The target is a putative restriction endonuclease domain-containing protein from Dyadobacter.

Target sequence: MLGNAQTALQEWDLTQIINGKEITSPSPKIYHQKISRKLQRLLEQYVEKHDLGEIYNAPLDVILEENVNRLQPDLIFVSHANRDIIQDWLRGVPDLLVEIVSKSTFQLDTKEKKEIYEKYGVKEYWIVFPEFKKIEVYQLTKNGYILFNAATGTENLKSNMLAGLTFPASIIFE

Starting minibinder sequence: MTLEKYALNFTDEEIDEILDVLYALAEMPDDDGGGDSAMGRKLSRMTSLEMFAYAHEVLKELRQ

Backbone model:
Amino acid sequence: MLGNAQTALQEWDLTQIINGKEITSPSPKIYHQKISRKLQRLLEQYVEKHDLGEIYNAPLDVILEENVNRLQPDLIFVSHANRDIIQDWLRGVPDLLVEIVSKSTFQLDTKEKKEIYEKYGVKEYWIVFPEFKKIEVYQLTKNGYILFNAATGTENLKSNMLAGLTFPASIIFE
Amino acid sequence: MTLEKYALNFTDEEIDEILDVLYALAEMPDDDGGGDSAMGRKLSRMTSLEMFAYAHEVLKELRQ
Repeated sequence: MLGNAQTALQEWDLTQIINGKEITSPSPKIYHQKISRKLQRLLEQYVEKHDLGEIYNAPLDVILEENVNRLQPDLIFVSHANRDIIQDWLRGVPDLLVEIVSKSTFQLDTKEKKEIYEKYGVKEYWIVFPEFKKIEVYQLTKNGYILFNAATGTENLKSNMLAGLTFPASIIFE
Repeated sequence: MTLEKYALNFTDEEIDEILDVLYALAEMPDDDGGGDSAMGRKLSRMTSLEMFAYAHEVLKELRQ
């Protein structure tokens, strides 16, 4: 009893549960943090301007299914219509998730998490590749995720869900 | 075909080797020291499946 409570009180738990298995990832590097900050500001500016919902950032638990899938995506959008999932943590399926990839998380973000987010019904999923200066935007359809938009360099990123949000991909990788 | 289904053809060790190549390709230098090399630009135009498959082809060539 004290072991579990003591662990929770001693430090923020960075452990994820992926299909029932505990996964611990290394702390993000500075470049990852810089990209995350820039992208968060762009998302927040748009979402606040249009009063669309809430933006959250890691570390924060997203509990898709208790003890089976508990994840900590880098950035999270929850629409006002979906606000009931906003509790002590996020308990339910957010509308849009962002993962910023490192070598150590490449398979996790491009395969396992992508499959999980698809299965649970996350409507839009962004995969950001810092080393390739690229963003992929996946849209959930009846037949699963499709690649809605991919952007690099001066190409504009576009979102299906946040339809007026646009920016050159390069600005988050500067 | 998806990366998930393609990856089923490989052991965990083989996947790690392919990813080592992929990230080495992304880190290939250019003269201005940025991460925006010619190889990096080529990779940025690929899907994740295409990048993985390309790195696998490069790995096979390195082992000949």

All structures and outcomes described here are computational predictions assessed at the binding interface, not measurements.

## Step 1: Leu43→Glu

Binder Leu43, in helix 3, rests against target Phe132 and is mutated to glutamate. The resulting complex is predicted to be less tight than that of the starting design, which is retained. The variant cannot be placed reliably on the target, probably because a carboxylate is a poor substitute for a hydrocarbon beside a phenyl ring.

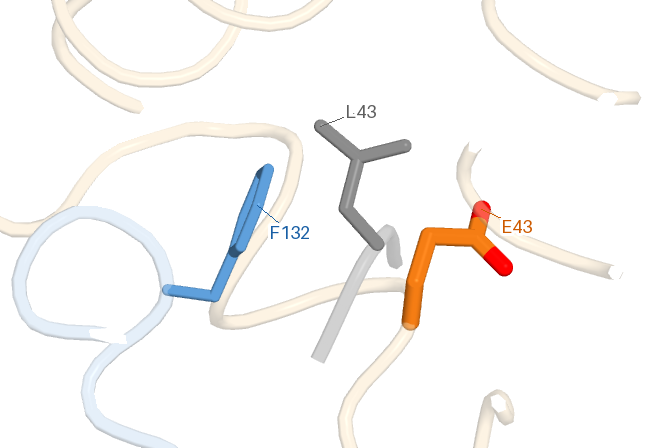
Leu43→Glu beside target Phe132, with the old side chain in gray, the new one in orange and the target residue in blue. Each close-up shows one of several predicted models, with close polar atoms joined by dashes; only those that persist from model to model count as bonds in the text.

## Step 2: Leu22→Glu

Glutamate replaces binder Leu22, a helix 2 residue touching target Phe106 and Phe132. One would expect this variant to bind more weakly than the starting design, so Leu22 stays. No dependable binding geometry emerges, and the likely cause is the cost of burying a charge between aromatic rings.

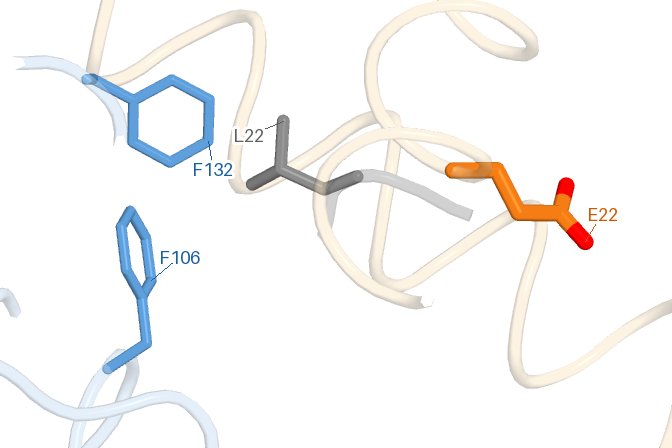
Leu22→Glu with target Phe106 and Phe132.

## Step 3: Leu22→Lys

The same leucine, in contact with target Phe106 and Phe132, becomes lysine. The mutation is computed to destabilize binding and is set aside. The binder's placement is again uncertain. Since charges of both signs fare poorly, the site appears to need a nonpolar side chain.

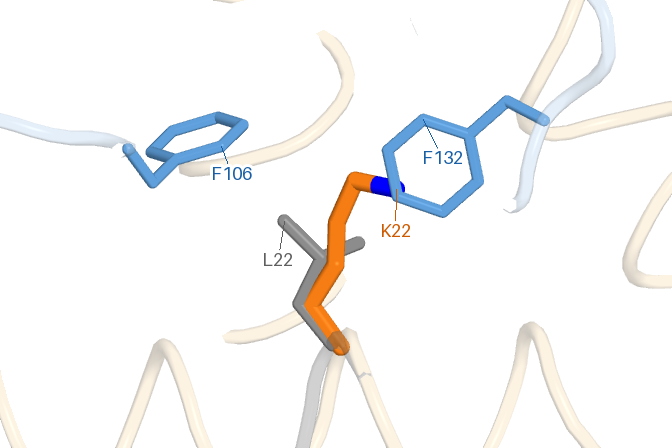
Leu22→Lys overlaid on the earlier design's pose, with target Phe106 and Phe132.

## Step 4: Leu8→Asp

Binder Leu8, in helix 1, has no consistent contact with the target and is changed to aspartate. The modelled complex is tighter than that of the starting design, making this variant the best design so far. Asp8 forms a salt bridge with target Lys111, which plausibly accounts for the gain. Elsewhere, binder Leu3 takes over from Ser48 in touching target Thr110, and binder Tyr23 reaches target Phe132.

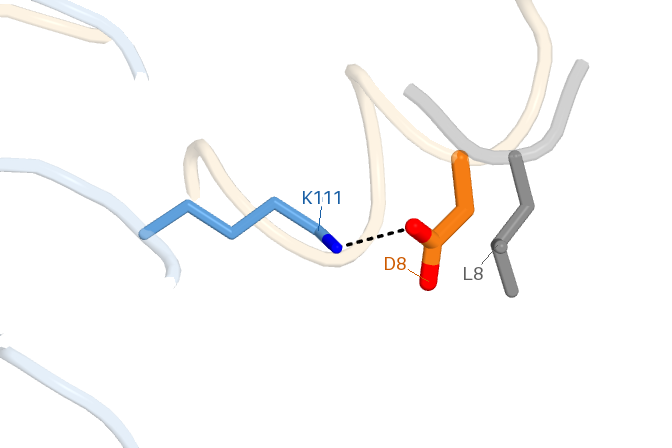
Leu8→Asp with target Lys111.

## Step 5: Ser48→Arg

Arginine replaces binder Ser48 of helix 4, which lies against target Phe129 and hydrogen-bonds through its backbone to target Glu136. Weaker binding is expected than for the best design so far, and the mutation is dropped. Arg48 contacts target Thr110 and Phe129, forms a salt bridge with Glu136 and hydrogen-bonds to Tyr138. However, it sits near the positive charge of target Lys114, the backbone hydrogen bond is gone, and binder Leu3 leaves target Thr110. Repulsion and crowding may outweigh the added contacts.

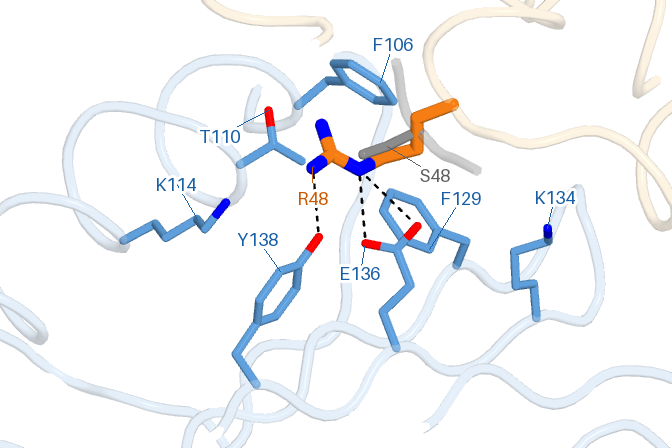
Ser48→Arg among target Thr110, Lys114, Phe129, Glu136 and Tyr138.

## Step 6: Ser48→Gly

Binder Ser48, with its contacts to target Phe129 and Glu136, is now mutated to glycine. The predicted effect on binding is stabilizing, and Gly48 is carried forward with Asp8. Glycine gives up the Phe129 contact but keeps the backbone hydrogen bond to Glu136. Binder Ala7, Leu19 and Phe52 gain contacts with target Lys111, Lys103 and Phe106, respectively, while binder Leu3 and Glu4 lose some packing. Removing the side chain may let the helices settle more favorably against the target.

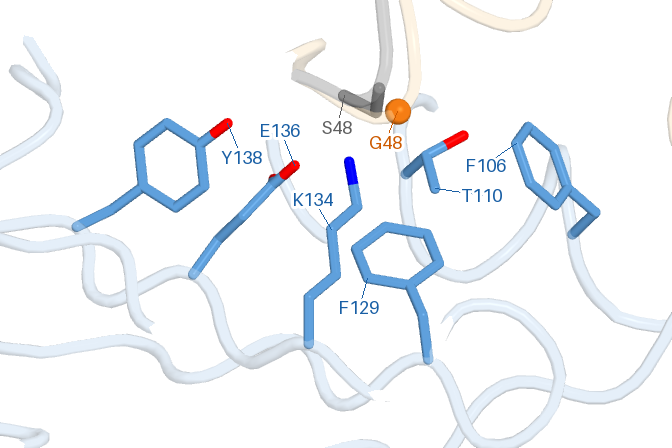
Ser48→Gly with target Thr110, Phe129, Lys134 and Glu136.

## Step 7: Tyr23→Arg

Binder Tyr23, in helix 2, nestles among target Lys103, Phe106, Glu131 and Phe132 and is changed to arginine. The complex is predicted to be far less tight than with the best design so far, so tyrosine is kept. No reliable bound arrangement is found. Arginine probably cannot reproduce the ring's packing, and its charge would lie near target Lys103.

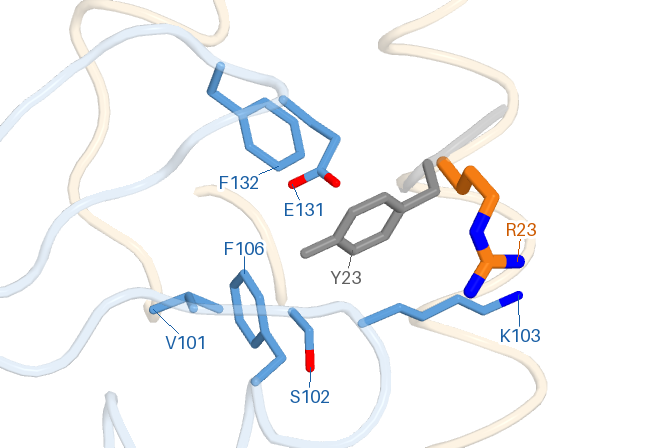
Tyr23→Arg overlaid on the earlier design's pose, with target Lys103, Phe106, Glu131 and Phe132.

## Step 8: Thr47→Ile

Isoleucine replaces binder Thr47, a loop residue that only grazes target Lys134, Glu136, Tyr138 and Leu147. One would expect much weaker binding than for the best design so far, and Thr47 stays. The variant has no well-defined position on the target, which such light contacts do not explain. One possibility is that threonine caps the start of helix 4, steadying the neighboring backbone that hydrogen-bonds to the target.

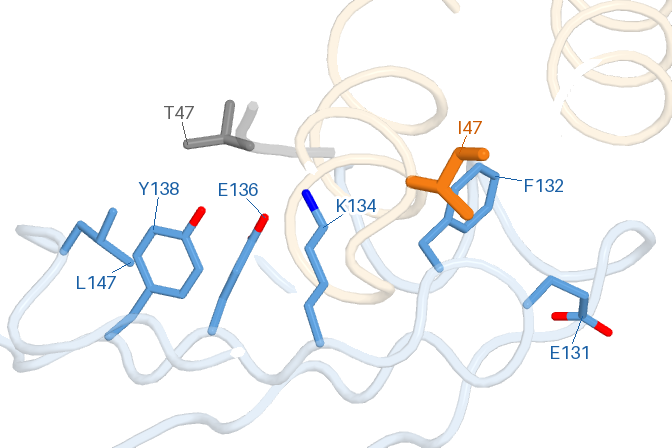
Thr47→Ile overlaid on the earlier design's pose, with target Lys134, Glu136, Tyr138 and Leu147.

## Step 9: Asp8→Glu

Binder Asp8, the salt-bridge partner of target Lys111, is lengthened to glutamate. The mutation is computed to be roughly neutral for binding, so Asp8 remains. Glu8 lies along Lys111 without the salt bridge and approaches the like-charged target Glu115. Packing and a general attraction to the lysine may offset these drawbacks.

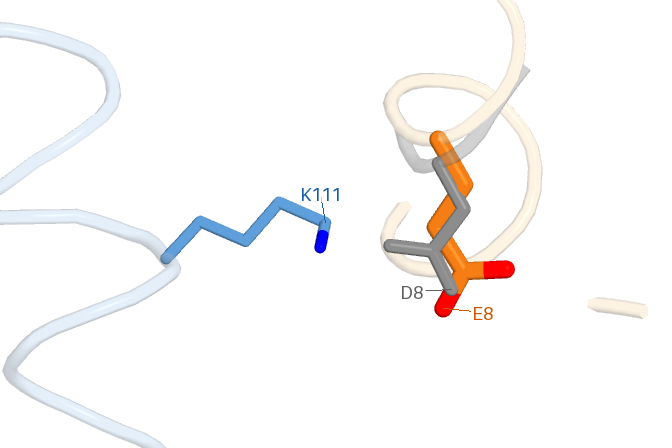
Asp8→Glu with target Lys111.

## Step 10: Ile15→Asn

Binder Ile15, in helix 2, leans on target Gln107 and becomes asparagine. The modelled complex is about as tight as with the best design so far, which is left unchanged. Asn15 hydrogen-bonds to Gln107, apparently an even exchange for the nonpolar contact.

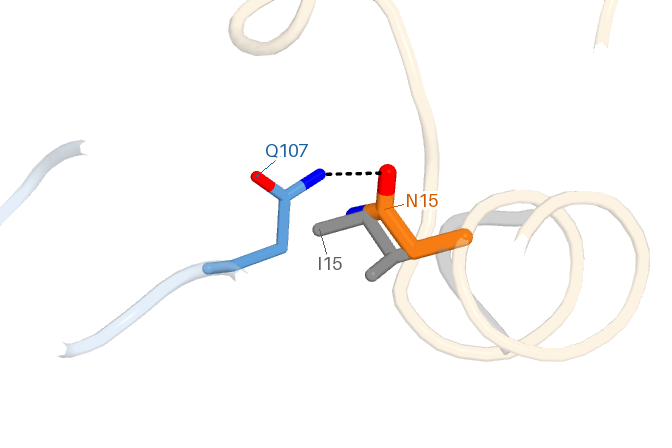
Ile15→Asn with target Gln107.

## Step 11: Tyr23→Leu

Leucine replaces binder Tyr23, which contacts target Lys103, Phe106, Glu131 and Phe132. The variant is expected to bind far more weakly than the best design so far and is not kept. Its binding mode is unresolved. Hydrophobicity alone seems insufficient here, suggesting that the reach and flat face of tyrosine matter.

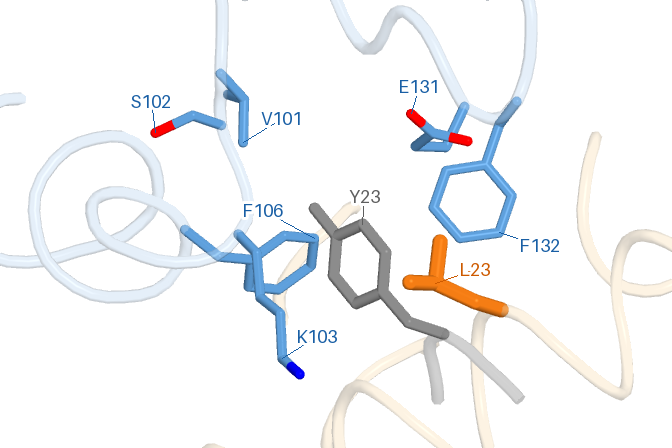
Tyr23→Leu with target Lys103, Phe106, Glu131 and Phe132.

## Step 12: Ala7→Met

Binder Ala7, in helix 1, touches target Lys111 and is mutated to methionine. The prediction is that this stabilizes binding, and Met7 joins Asp8 and Gly48 in the best design so far. Met7 keeps the Lys111 contact and extends to target Phe106 and Gln107. Binder Leu3 also meets target Phe106 and Thr110, and binder Glu4 returns to target Lys111, although binder Leu19, Ser44 and Met51 lose some packing. The long, flexible side chain probably fills space that alanine leaves empty.

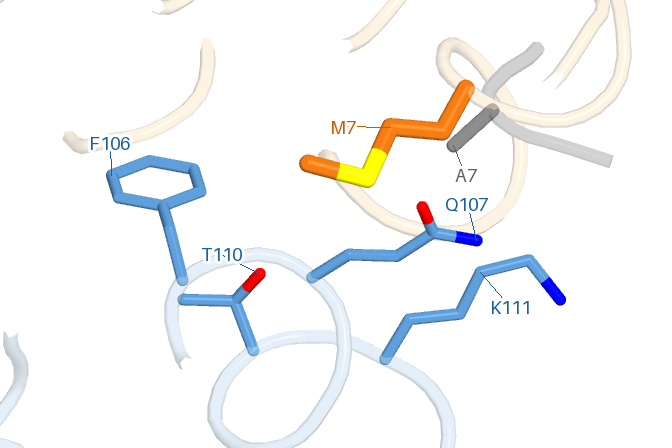
Ala7→Met with target Phe106, Gln107, Thr110 and Lys111.

## Step 13: Phe52→Leu

Binder Phe52, in helix 4, now makes only glancing contact with target Phe106 and is changed to leucine. The complex is predicted to be less tight than with the best design so far, so Phe52 is retained. Leu52 does pack against Phe106, but binder Met7 and Leu22 lose their hold on that ring, and binder Ile15 parts from target Gln107. Phe52 may therefore act mainly by supporting other interface side chains.

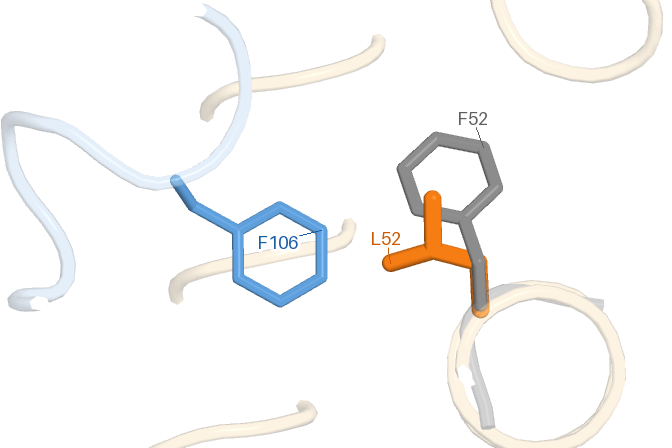
Phe52→Leu with target Phe106.

## Step 14: Glu4→Tyr

Tyrosine replaces binder Glu4 of helix 1, which lies against target Lys111 and Lys114 and forms a salt bridge with the latter. One would expect far weaker binding than for the best design so far, and the mutation is discarded. Tyr4 touches both lysines and target Glu115, but the salt bridge is lost. Charge pairing appears to be worth more here than aromatic bulk.

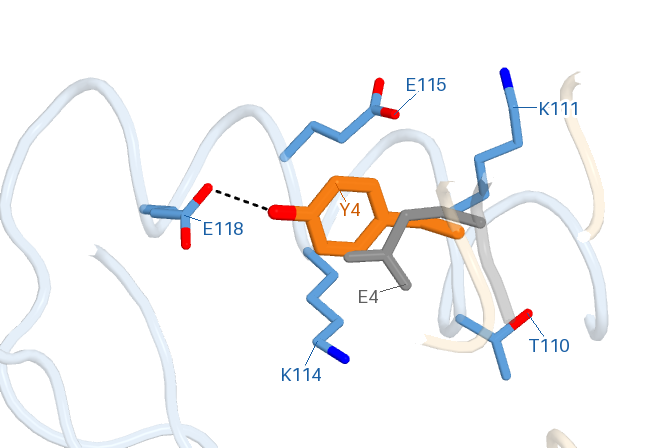
Glu4→Tyr with target Lys111, Lys114 and Glu115.

## Step 15: Leu22→Tyr

Binder Leu22, seated against target Phe106 and Phe132, becomes tyrosine. The computed effect on binding is strongly destabilizing, so leucine stays. No trustworthy model of the complex results. Together with the charged variants, this suggests a snug nonpolar site with little tolerance for a larger ring or a polar group.

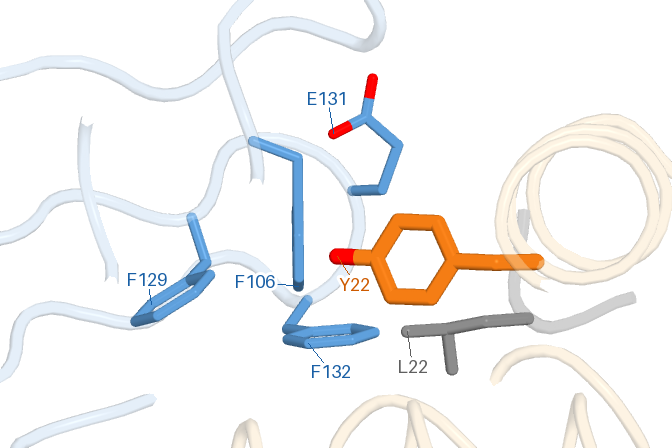
Leu22→Tyr overlaid on the earlier design's pose, with target Phe106, Phe129, Glu131 and Phe132.

## Step 16: Leu19→Glu

Binder Leu19, in helix 2, contacts target Phe106 and is mutated to glutamate. The complex is predicted to be about as tight as with the best design so far, which keeps Leu19. Glu19 still touches Phe106 and adds a hydrogen bond to the backbone of target Gln107, while binder Asp8 comes near the like charge of target Glu115. The new bond may roughly balance that repulsion and the cost of partly burying a carboxylate.

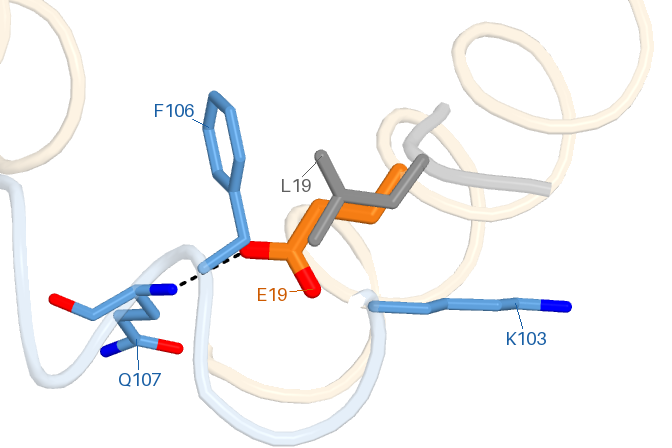
Leu19→Glu with target Lys103, Phe106 and Gln107.

## Step 17: Tyr23→Leu with Met7 present

Leucine again replaces binder Tyr23, which still contacts target Lys103, Phe106, Glu131 and Phe132 in the design carrying Met7. Much weaker binding is expected than for the best design so far, and Tyr23 remains. Once more the binder cannot be positioned with confidence, so the added packing from Met7 does not seem to compensate for the missing ring.

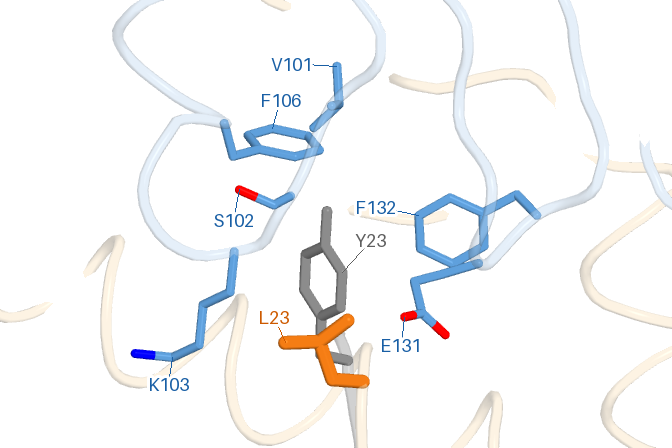
Tyr23→Leu among target Val101, Ser102, Lys103, Phe106, Glu131 and Phe132.

## Step 18: Gly40→Leu

Binder Gly40, in helix 3, makes no lasting contact with the target and is changed to leucine. The mutation is predicted to stabilize binding relative to the best design so far and is adopted. Leu40 packs against target Phe132, and binder Asp36 gains packing with target Lys133. Fuller burial of the phenyl ring is the likely benefit, and replacing glycine may also steady the helix.

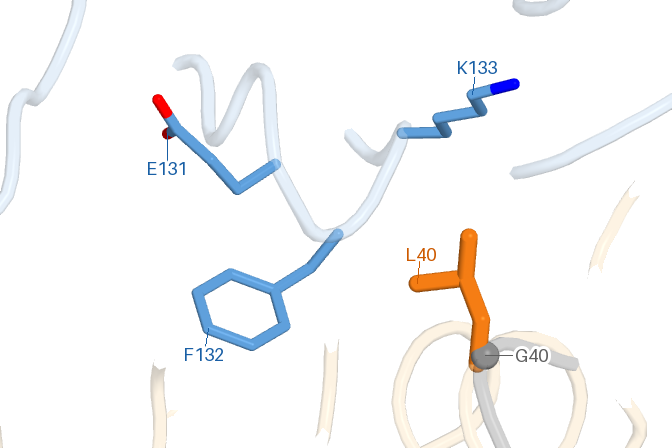
Gly40→Leu with target Glu131, Phe132 and Lys133.

## Overall design and target preferences

The best design overall combines Ala7→Met, Leu8→Asp, Gly40→Leu and Ser48→Gly. Its interface is modelled with confidence, and it is predicted to bind far more tightly than the starting design.

Final sequence: MTLEKYMDNFTDEEIDEILDVLYALAEMPDDDGGGDSAMLRKLSRMTGLEMFAYAHEVLKELRQ

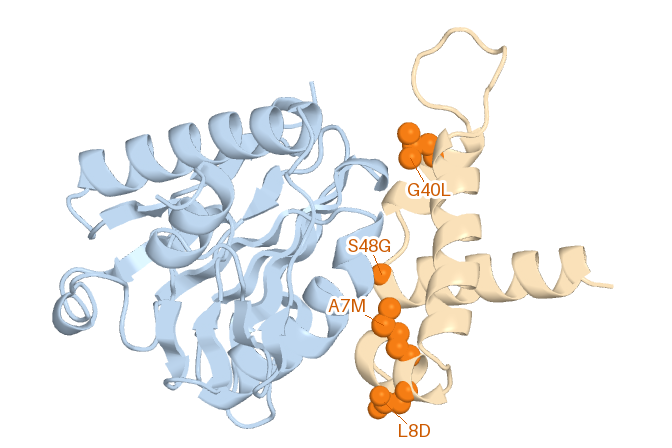
The whole final complex, with the target in pale blue, the binder in pale orange and the side chains that differ from the start as orange spheres.

The predictions favor a close-fitting hydrophobic surface over target Phe106 and Phe132. Binder Leu22 and Tyr23 touch both rings, and every tested replacement of either is unfavorable, pointing to a medium-sized aliphatic side chain at position 22 and an aromatic one at 23. Binder Met7 extends this surface over Phe106, while binder Leu40 and Leu43 cover Phe132.

Around this core, the models favor acidic binder residues facing the target's lysines, notably Glu4 with Lys114 and Asp8 with Lys111. Binder Asp20 and Asp36 likewise pair with target Lys103 and Lys133, though neither is tested by mutation. The backbones of binder Met46 and Gly48 hydrogen-bond to target Lys134 and Glu136, and glycine is the preferred residue among those tried at position 48. Binder positions 15 and 19 tolerate polar side chains that find a hydrogen bond.

The predictions argue against charge at binder position 22 or an acid at 43, extra bulk at 22 or 48, and loss of the acid at 4. They also favor keeping binder Thr47 and Phe52, which appear to matter more than their light contact with the target would suggest.